The target was a cold-shock protein from Pseudomonadota.

Target sequence: MPQGKVKLFKDDKGFGFIAPDTGGEDLFFHVSSLLPGVTPKQGDRVSYEIGVDRRTGRSRAEKVVIG

Starting minibinder: GGEEGEEELERLFSEEERELAKTNPIAALLVGRSVDFDKMSDKDIDFYAEASEEIYKRGSLSIQARAMEMVLKGEIKSLKELVDFLKSQ

Here is the predicted structure of the unmutated complex.
């Protein structure tokens, strides 16, 4: 299961970015992709699934959970 | 499959545009390249995040390509101007 660290979280805007442990581009996530009870903070380690938004061709994090 | 979005984005931008993204955070955002938030002002971080949200809500390959053209022409020179362009789409 891919893992990384929360690089940025904008609580007031409902999104953030994850820096993957494997490197590469930061992964965008929207709060709708957080599992219930997850409140990310900058520096938190997270596990997630990788999705691709076909409209933009950009990868994003899904089903994000702390750990 | 339809699992080629990442490859489509990679092919969307030329080598010149990807090279620009190494030093220009606007171009970096558009090509999906990592940026160093520790080297950005709080205001620019907010605009970077806002531009990312606009791409999430209403982005497309064509919108990203048009924004990059405007960067190359000097018509978008800041993250705020990128946000303004994206919101007008």
């Amino acid at each position: 299961m891919p893992q990384g660290k929360v690089k940025l979280f904008k609580d007031d805007k409902g999104f953030g970015f994850i820096a993957p442990d494997t490197g590469g581009e930061d992964l965008f996530f929207h709060v709708s992709s957080l599992l219930p009870g997850v409140t990310p903070k900058q520096g938190d380690r997270v596990s997630y699934e990788i999705g691709v938004d076909r409209r933009t061709g950009r990868s994003r994090a899904e089903k994000v959970v702390i750990g | 499959g339809g699992e080629e979005g990442e490859e489509e984005l990679e092919r969307l931008f030329s080598e010149e545009e990807r090279e620009l993204a190494k030093t220009n955070p606007i171009a970096a955002l558009l090509v999906g390249r990592s940026v160093d938030f520790d080297k950005m002002s709080d205001k620019d971080i907010d605009f970077y995040a806002e531009a990312s949200e606009e791409i999430y809500k209403r982005g497309s390959l064509s919108i990203q390509a048009r924004a990059m053209e405007m960067v190359l022409k000097g018509e978008i020179k800041s993250l705020k101007e990128l946000v303004d362009f994206l919101k007008s789409q």

All structures and binding changes here came from computational prediction, not measurement.

## Candidate 1

Tyrosine in place of Val31 on the binder sent predicted binding down from the starting design, which remained the reference. Val31, in helix 3, had no steady target contact, yet the mutant could not be placed reliably. Lost contacts did not explain this; the ring may have been too bulky.

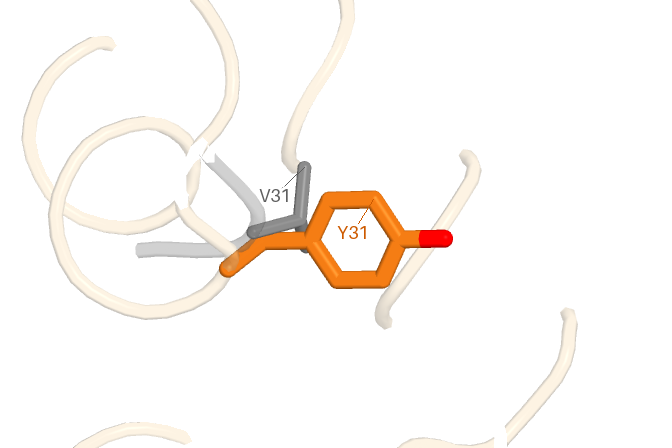
Tyrosine in place of binder Val31, with the old side chain gray, the new one orange and no target residue (blue in other close-ups) near enough to draw. Here and below, any dashes link polar atoms that lie close in one sampled model; some don't hold up in repeat predictions, and the text doesn't count them.

## Candidate 2

The mutant with lysine in place of Ser52 was classed as strongly affinity-enhancing in the prediction and became the reference. Like the serine, this helix 4 lysine lay against target Phe17, but it also formed a salt bridge with target Glu25 and a hydrogen bond to the backbone of Asp26. Reaching this acidic loop probably outweighed the like charge of nearby target Arg58. Binder Asp42 and Ile45 also gained contact with target Lys10.

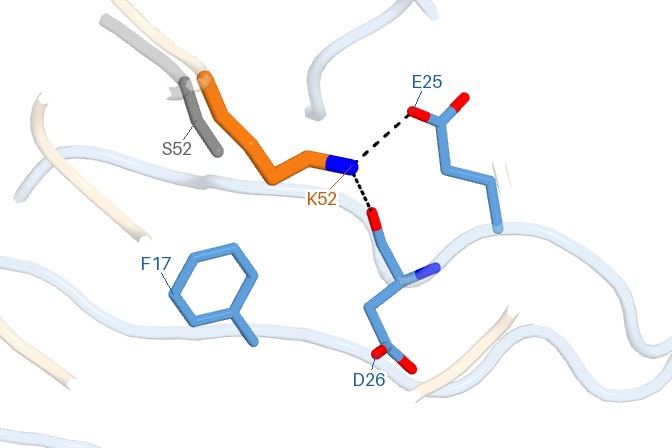
Lysine in place of Ser52, with the old binder overlaid on the new pose, beside target Phe17, Glu25 and Asp26.

## Candidate 3

With arginine in place of Tyr56, glutamate in place of Lys57 and alanine in place of Gly59, the target was predicted to be bound better, and all three were carried forward. Arg56 kept the tyrosine's packing against target Arg58, Ser59 and Arg60, despite Arg60's like charge, and its backbone bonded to Thr56. Glu57 gained a backbone hydrogen bond to target Arg55, while binder position 59 still only grazed target Thr56. Glutamate may have suited this arginine-rich region, but no mutation could be credited alone.

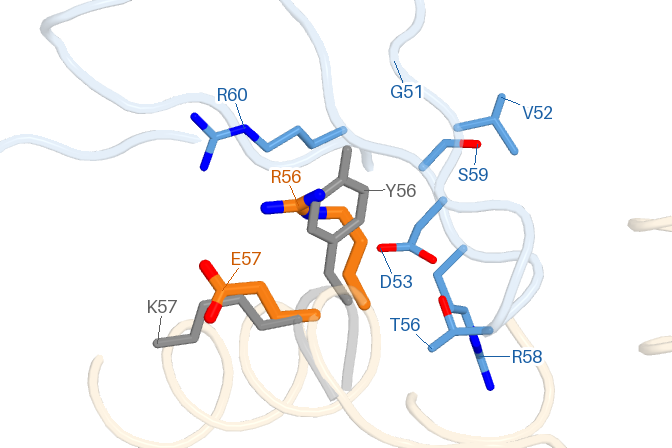
Arginine in place of Tyr56 and glutamate in place of Lys57, near target Asp53, Thr56, Arg58, Ser59 and Arg60.

## Candidate 4

Leucine in place of Glu53 appeared to leave predicted affinity far lower, and the reference stood. From helix 4, Glu53 had rested on target Phe28 and formed a salt bridge with Arg60. The mutant had no dependable pose, suggesting that hydrophobic packing could not replace the charge pair.

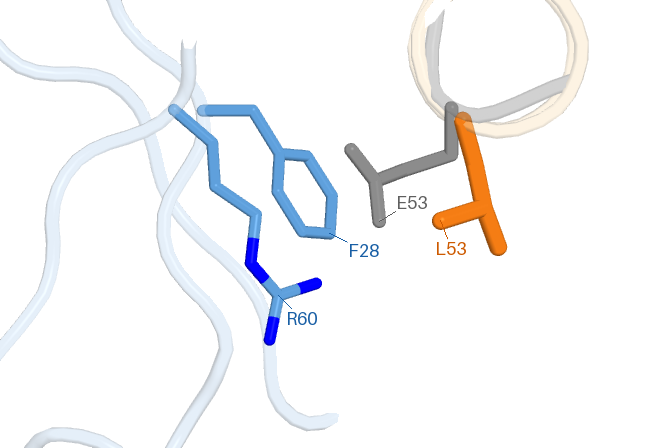
Leucine in place of Glu53, overlaid on the earlier pose beside target Phe28 and Arg60.

## Candidate 5

When isoleucine in place of Ala49, glutamine in place of Arg56 and aspartate in place of Glu57 were introduced, predicted binding declined sharply. No convincing complex emerged, and the mutations were dropped. Ala49 had fitted against target Phe15, Phe17 and Phe28, where isoleucine may have lacked room, though shortening the other two side chains could also have hurt.

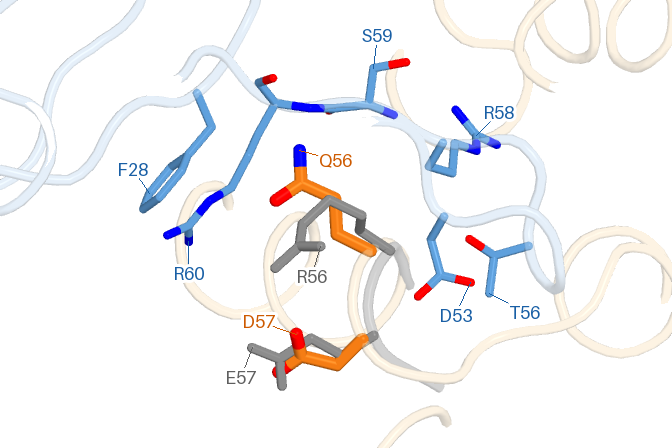
Glutamine in place of Arg56 and aspartate in place of Glu57, overlaid on the earlier pose near target Thr56, Arg58 and Arg60.

## Candidate 6

Under histidine in place of Ser34, leucine in place of Arg56 and serine in place of Ala59, computed affinity moved far downward, leaving the reference unchanged. The pose became uncertain. The binder's loop residues Ser34 and Ala59 had only brushed the target, so losing Arg56's packing was a plausible but unisolated cause.

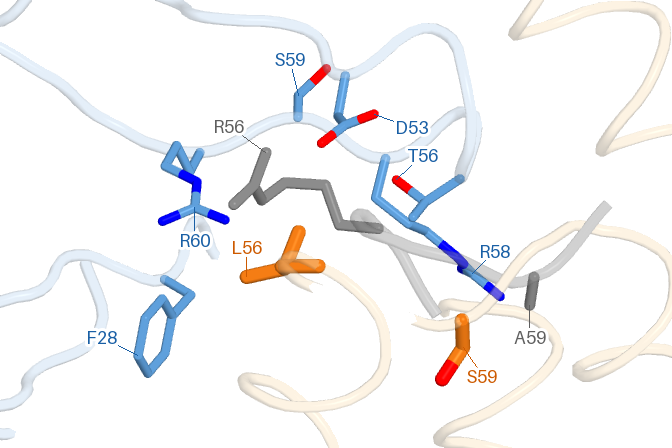
Leucine in place of Arg56 and serine in place of Ala59, near target Thr56, Arg58 and Arg60.

## Candidate 7

Histidine in place of Ala49 with alanine in place of Arg56 took predicted binding far below the reference, and neither was kept. The complex could not be modelled with confidence. Histidine may have crowded the target's phenylalanines, while alanine was probably too short to lie along target Arg58 to Arg60.

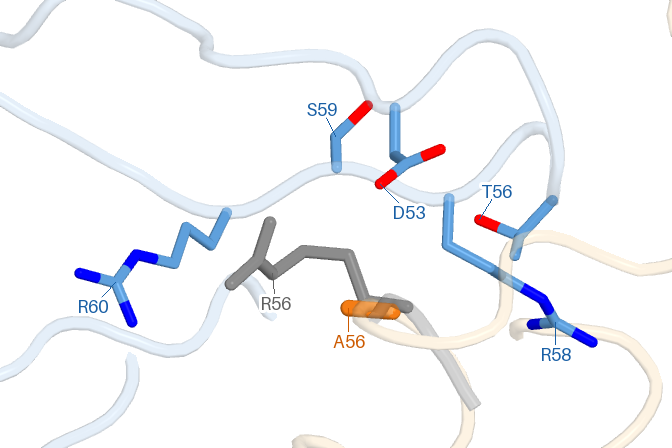
Alanine in place of Arg56, overlaid on the earlier pose near target Arg58, Ser59 and Arg60.

## Candidate 8

For phenylalanine in place of Tyr48, the predicted classification was strongly affinity-reducing, so tyrosine stayed. This helix 4 residue had packed against target Phe17. Removing only its hydroxyl left no reliable pose, which that ring contact did not explain.

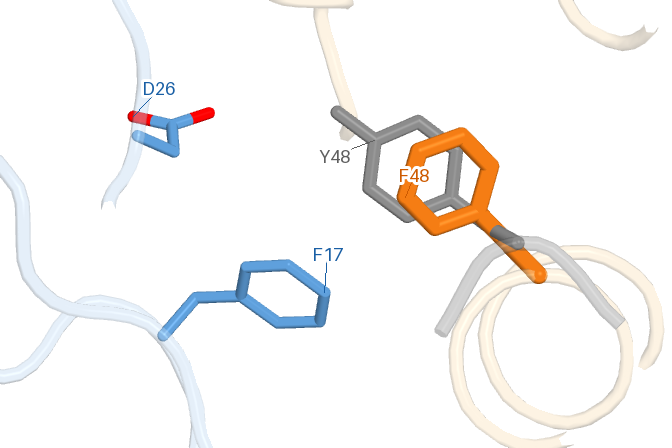
Phenylalanine in place of Tyr48, beside target Phe17 and Asp26.

## Candidate 9

With proline in place of Leu30 and aspartate in place of Ser34, the target was expected to be bound far worse than by the reference, which was retained. No clear binding position was found. Proline may have distorted helix 3, where Leu30's backbone had bonded to target Arg58, and aspartate may have been repelled by target Glu25 and Asp26.

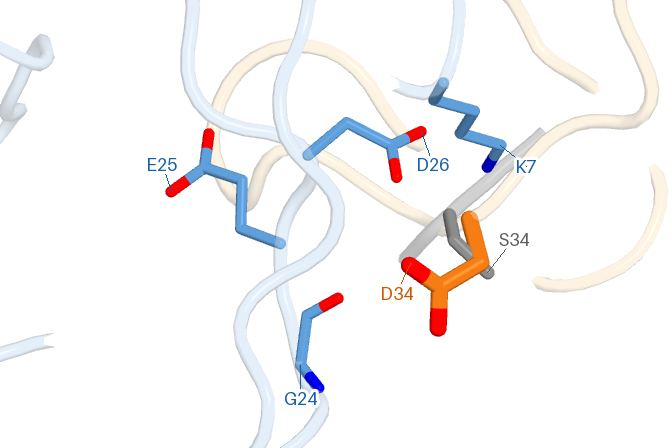
Aspartate in place of Ser34, overlaid on the earlier pose near target Lys7, Gly24, Glu25 and Asp26.

## Candidate 10

Lysine in place of Glu57 and alanine in place of Leu61 seemed to leave modelled affinity much lower, and both were discarded. Binder position 57 lost its backbone bond to target Arg55, and position 61, in helix 5, lost its light contact. Binder Ser34 gained hydrogen bonds to target Lys7 and Asp26, but binder Leu9, Leu29 and Leu30 all let go of target Arg58. Restoring a positive charge near the target's arginines may have contributed.

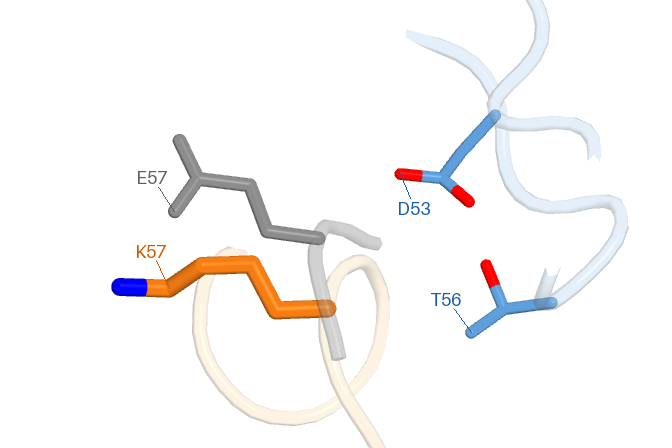
Lysine in place of Glu57, near target Asp53 and Thr56.

## Candidate 11

When aspartate was introduced in place of Val35, predicted binding fell steeply, and valine was retained. The backbone of this loop residue had bonded to target Lys7 and Asp26. The mutant lacked a trustworthy pose, perhaps because a charged side chain unsettled the loop or repelled Asp26.

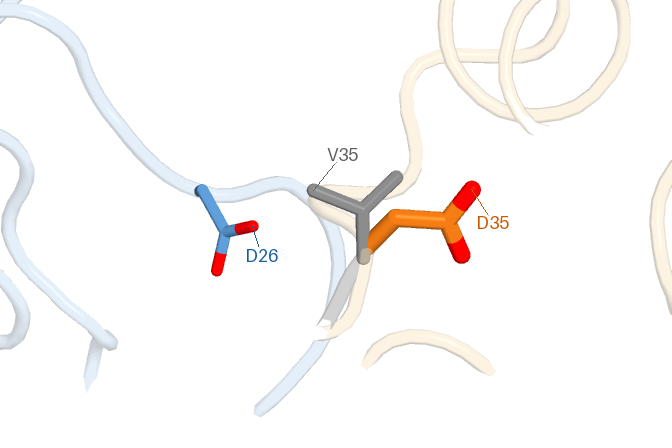
Aspartate in place of Val35, overlaid on the earlier pose beside target Asp26.

## Candidate 12

Under leucine in place of Ile55 and phenylalanine in place of Leu79, predicted affinity moved upward, giving a new reference. Leu55 packed against target Arg58 as isoleucine had, and position 79, in helix 6, still had no steady contact. The gains lay elsewhere: binder Asp42 formed a salt bridge with target Lys10, Ile45 regained packing there, and binder Tyr48 hydrogen-bonded to target Asp26. Either mutation may have subtly reseated helix 4.

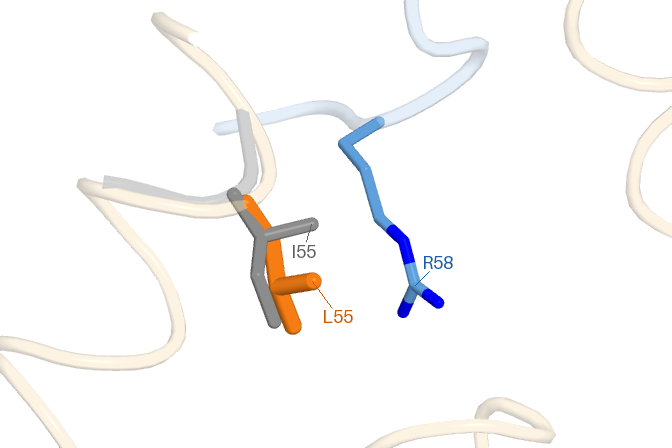
Leucine in place of Ile55, beside target Arg58.

## Candidate 13

Aspartate in place of Phe13 with glutamate in place of Arg56 brought predicted binding far down, and the reference held. Glu56 formed a salt bridge with target Arg60, but binder Glu53 lost its own, suggesting competition. Binder position 13 lost its faint contact with target Arg58, and helix 1 lost packing against target Val52 and Arg58. Either mutation could have been responsible.

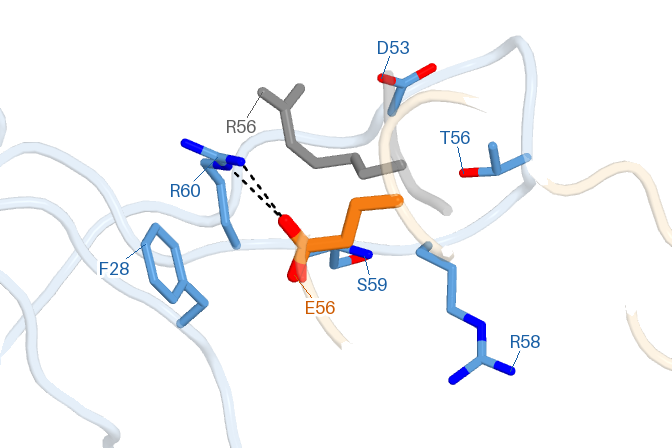
Glutamate in place of Arg56, near target Phe28, Thr56, Arg58 and Arg60.

## Candidate 14

The mutant with glutamine in place of Leu30, arginine in place of Val35 and glutamine in place of Leu55 was predicted to be strongly affinity-reducing and was set aside. Its placement was uncertain. Binder Leu30 and Leu55 had engaged target Arg58, and Val35 had held target Lys7 and Asp26. Making these hydrophobic residues polar may have loosened the fold supporting those contacts.

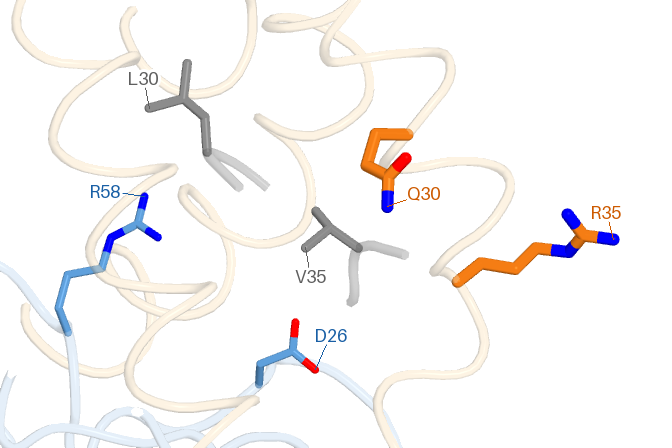
Glutamine in place of Leu30 and arginine in place of Val35, overlaid on the earlier pose near target Asp26 and Arg58.

## Candidate 15

With glutamine in place of Glu3 and methionine in place of Asp46, the target was predicted to be bound much worse, so the reference stayed. No firm pose remained. Glu3 had made no steady contact, whereas Asp46 had formed salt bridges with target Lys10 and Lys13, making neutral methionine the likelier cause.

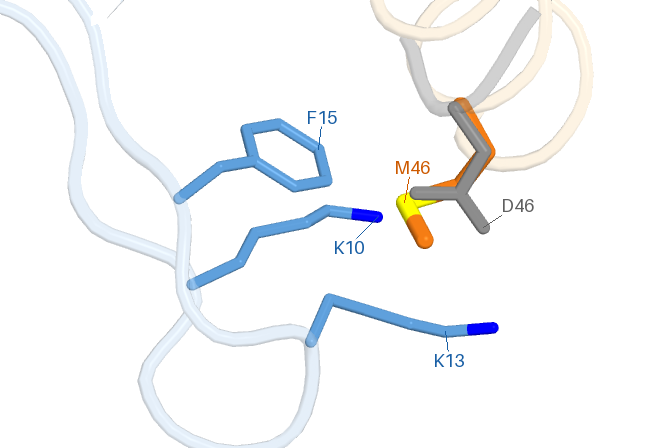
Methionine in place of Asp46, overlaid on the earlier pose near target Lys10, Lys13 and Phe15.

## Candidate 16

Phenylalanine in place of Tyr48, tried on the newer reference, again appeared to leave predicted affinity far lower, with no credible pose, and was dropped. Besides packing on target Phe17, the tyrosine now bonded to Asp26, which phenylalanine could not do. The hydroxyl seemed important, although candidate 8 had fared as poorly without that bond to lose.

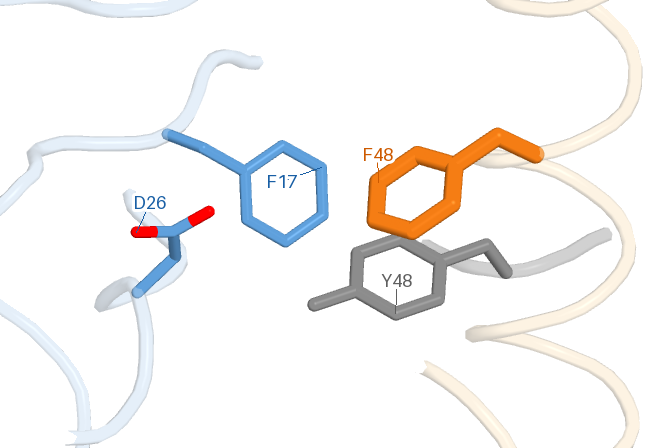
Phenylalanine in place of Tyr48 in the newer reference, beside target Phe17 and Asp26.

## Overall design and target preferences

The best design was candidate 12, with a confidently modelled interface and far better predicted binding than the start. It carried Lys52, Leu55, Arg56, Glu57, Ala59 and Phe79.

Final sequence: GGEEGEEELERLFSEEERELAKTNPIAALLVGRSVDFDKMSDKDIDFYAEAKEELRERASLSIQARAMEMVLKGEIKSFKELVDFLKSQ

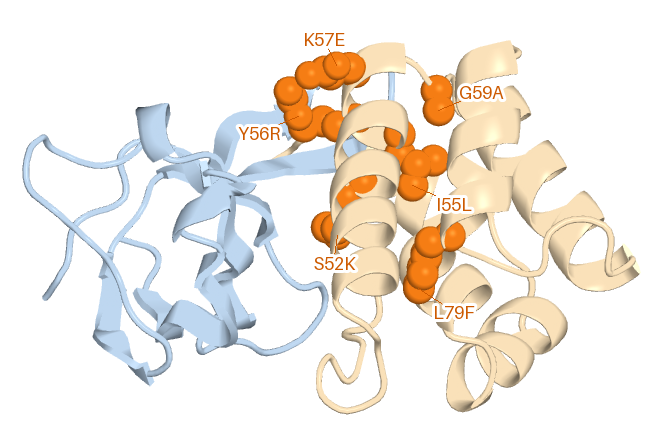
The final complex, with the target pale blue, the binder pale orange and side chains differing from the start as orange spheres.

The predictions favored helix 4 lying across target Phe15, Phe17 and Phe28, with tyrosine at binder position 48 and, tentatively, a small residue at 49. Around this patch they favored complementary charges: binder Lys52 for target Glu25, Glu53 for Arg60, and Asp42 and Asp46 for Lys10, with Asp46 also reaching Lys13. Along target Arg55 to Arg60 they favored binder Leu55, Arg56 and Glu57, though each was only tested alongside other mutations. Backbone bonds from binder Leu29, Leu30 and Val35 supported the interface.

The predictions argued against tyrosine at binder position 31, charge at 35, removing the hydroxyl at 48 and leucine at 53. Less certainly, they disfavored neutralizing Asp46, enlarging Ala49, shortening Arg56, and putting proline or glutamine at 30.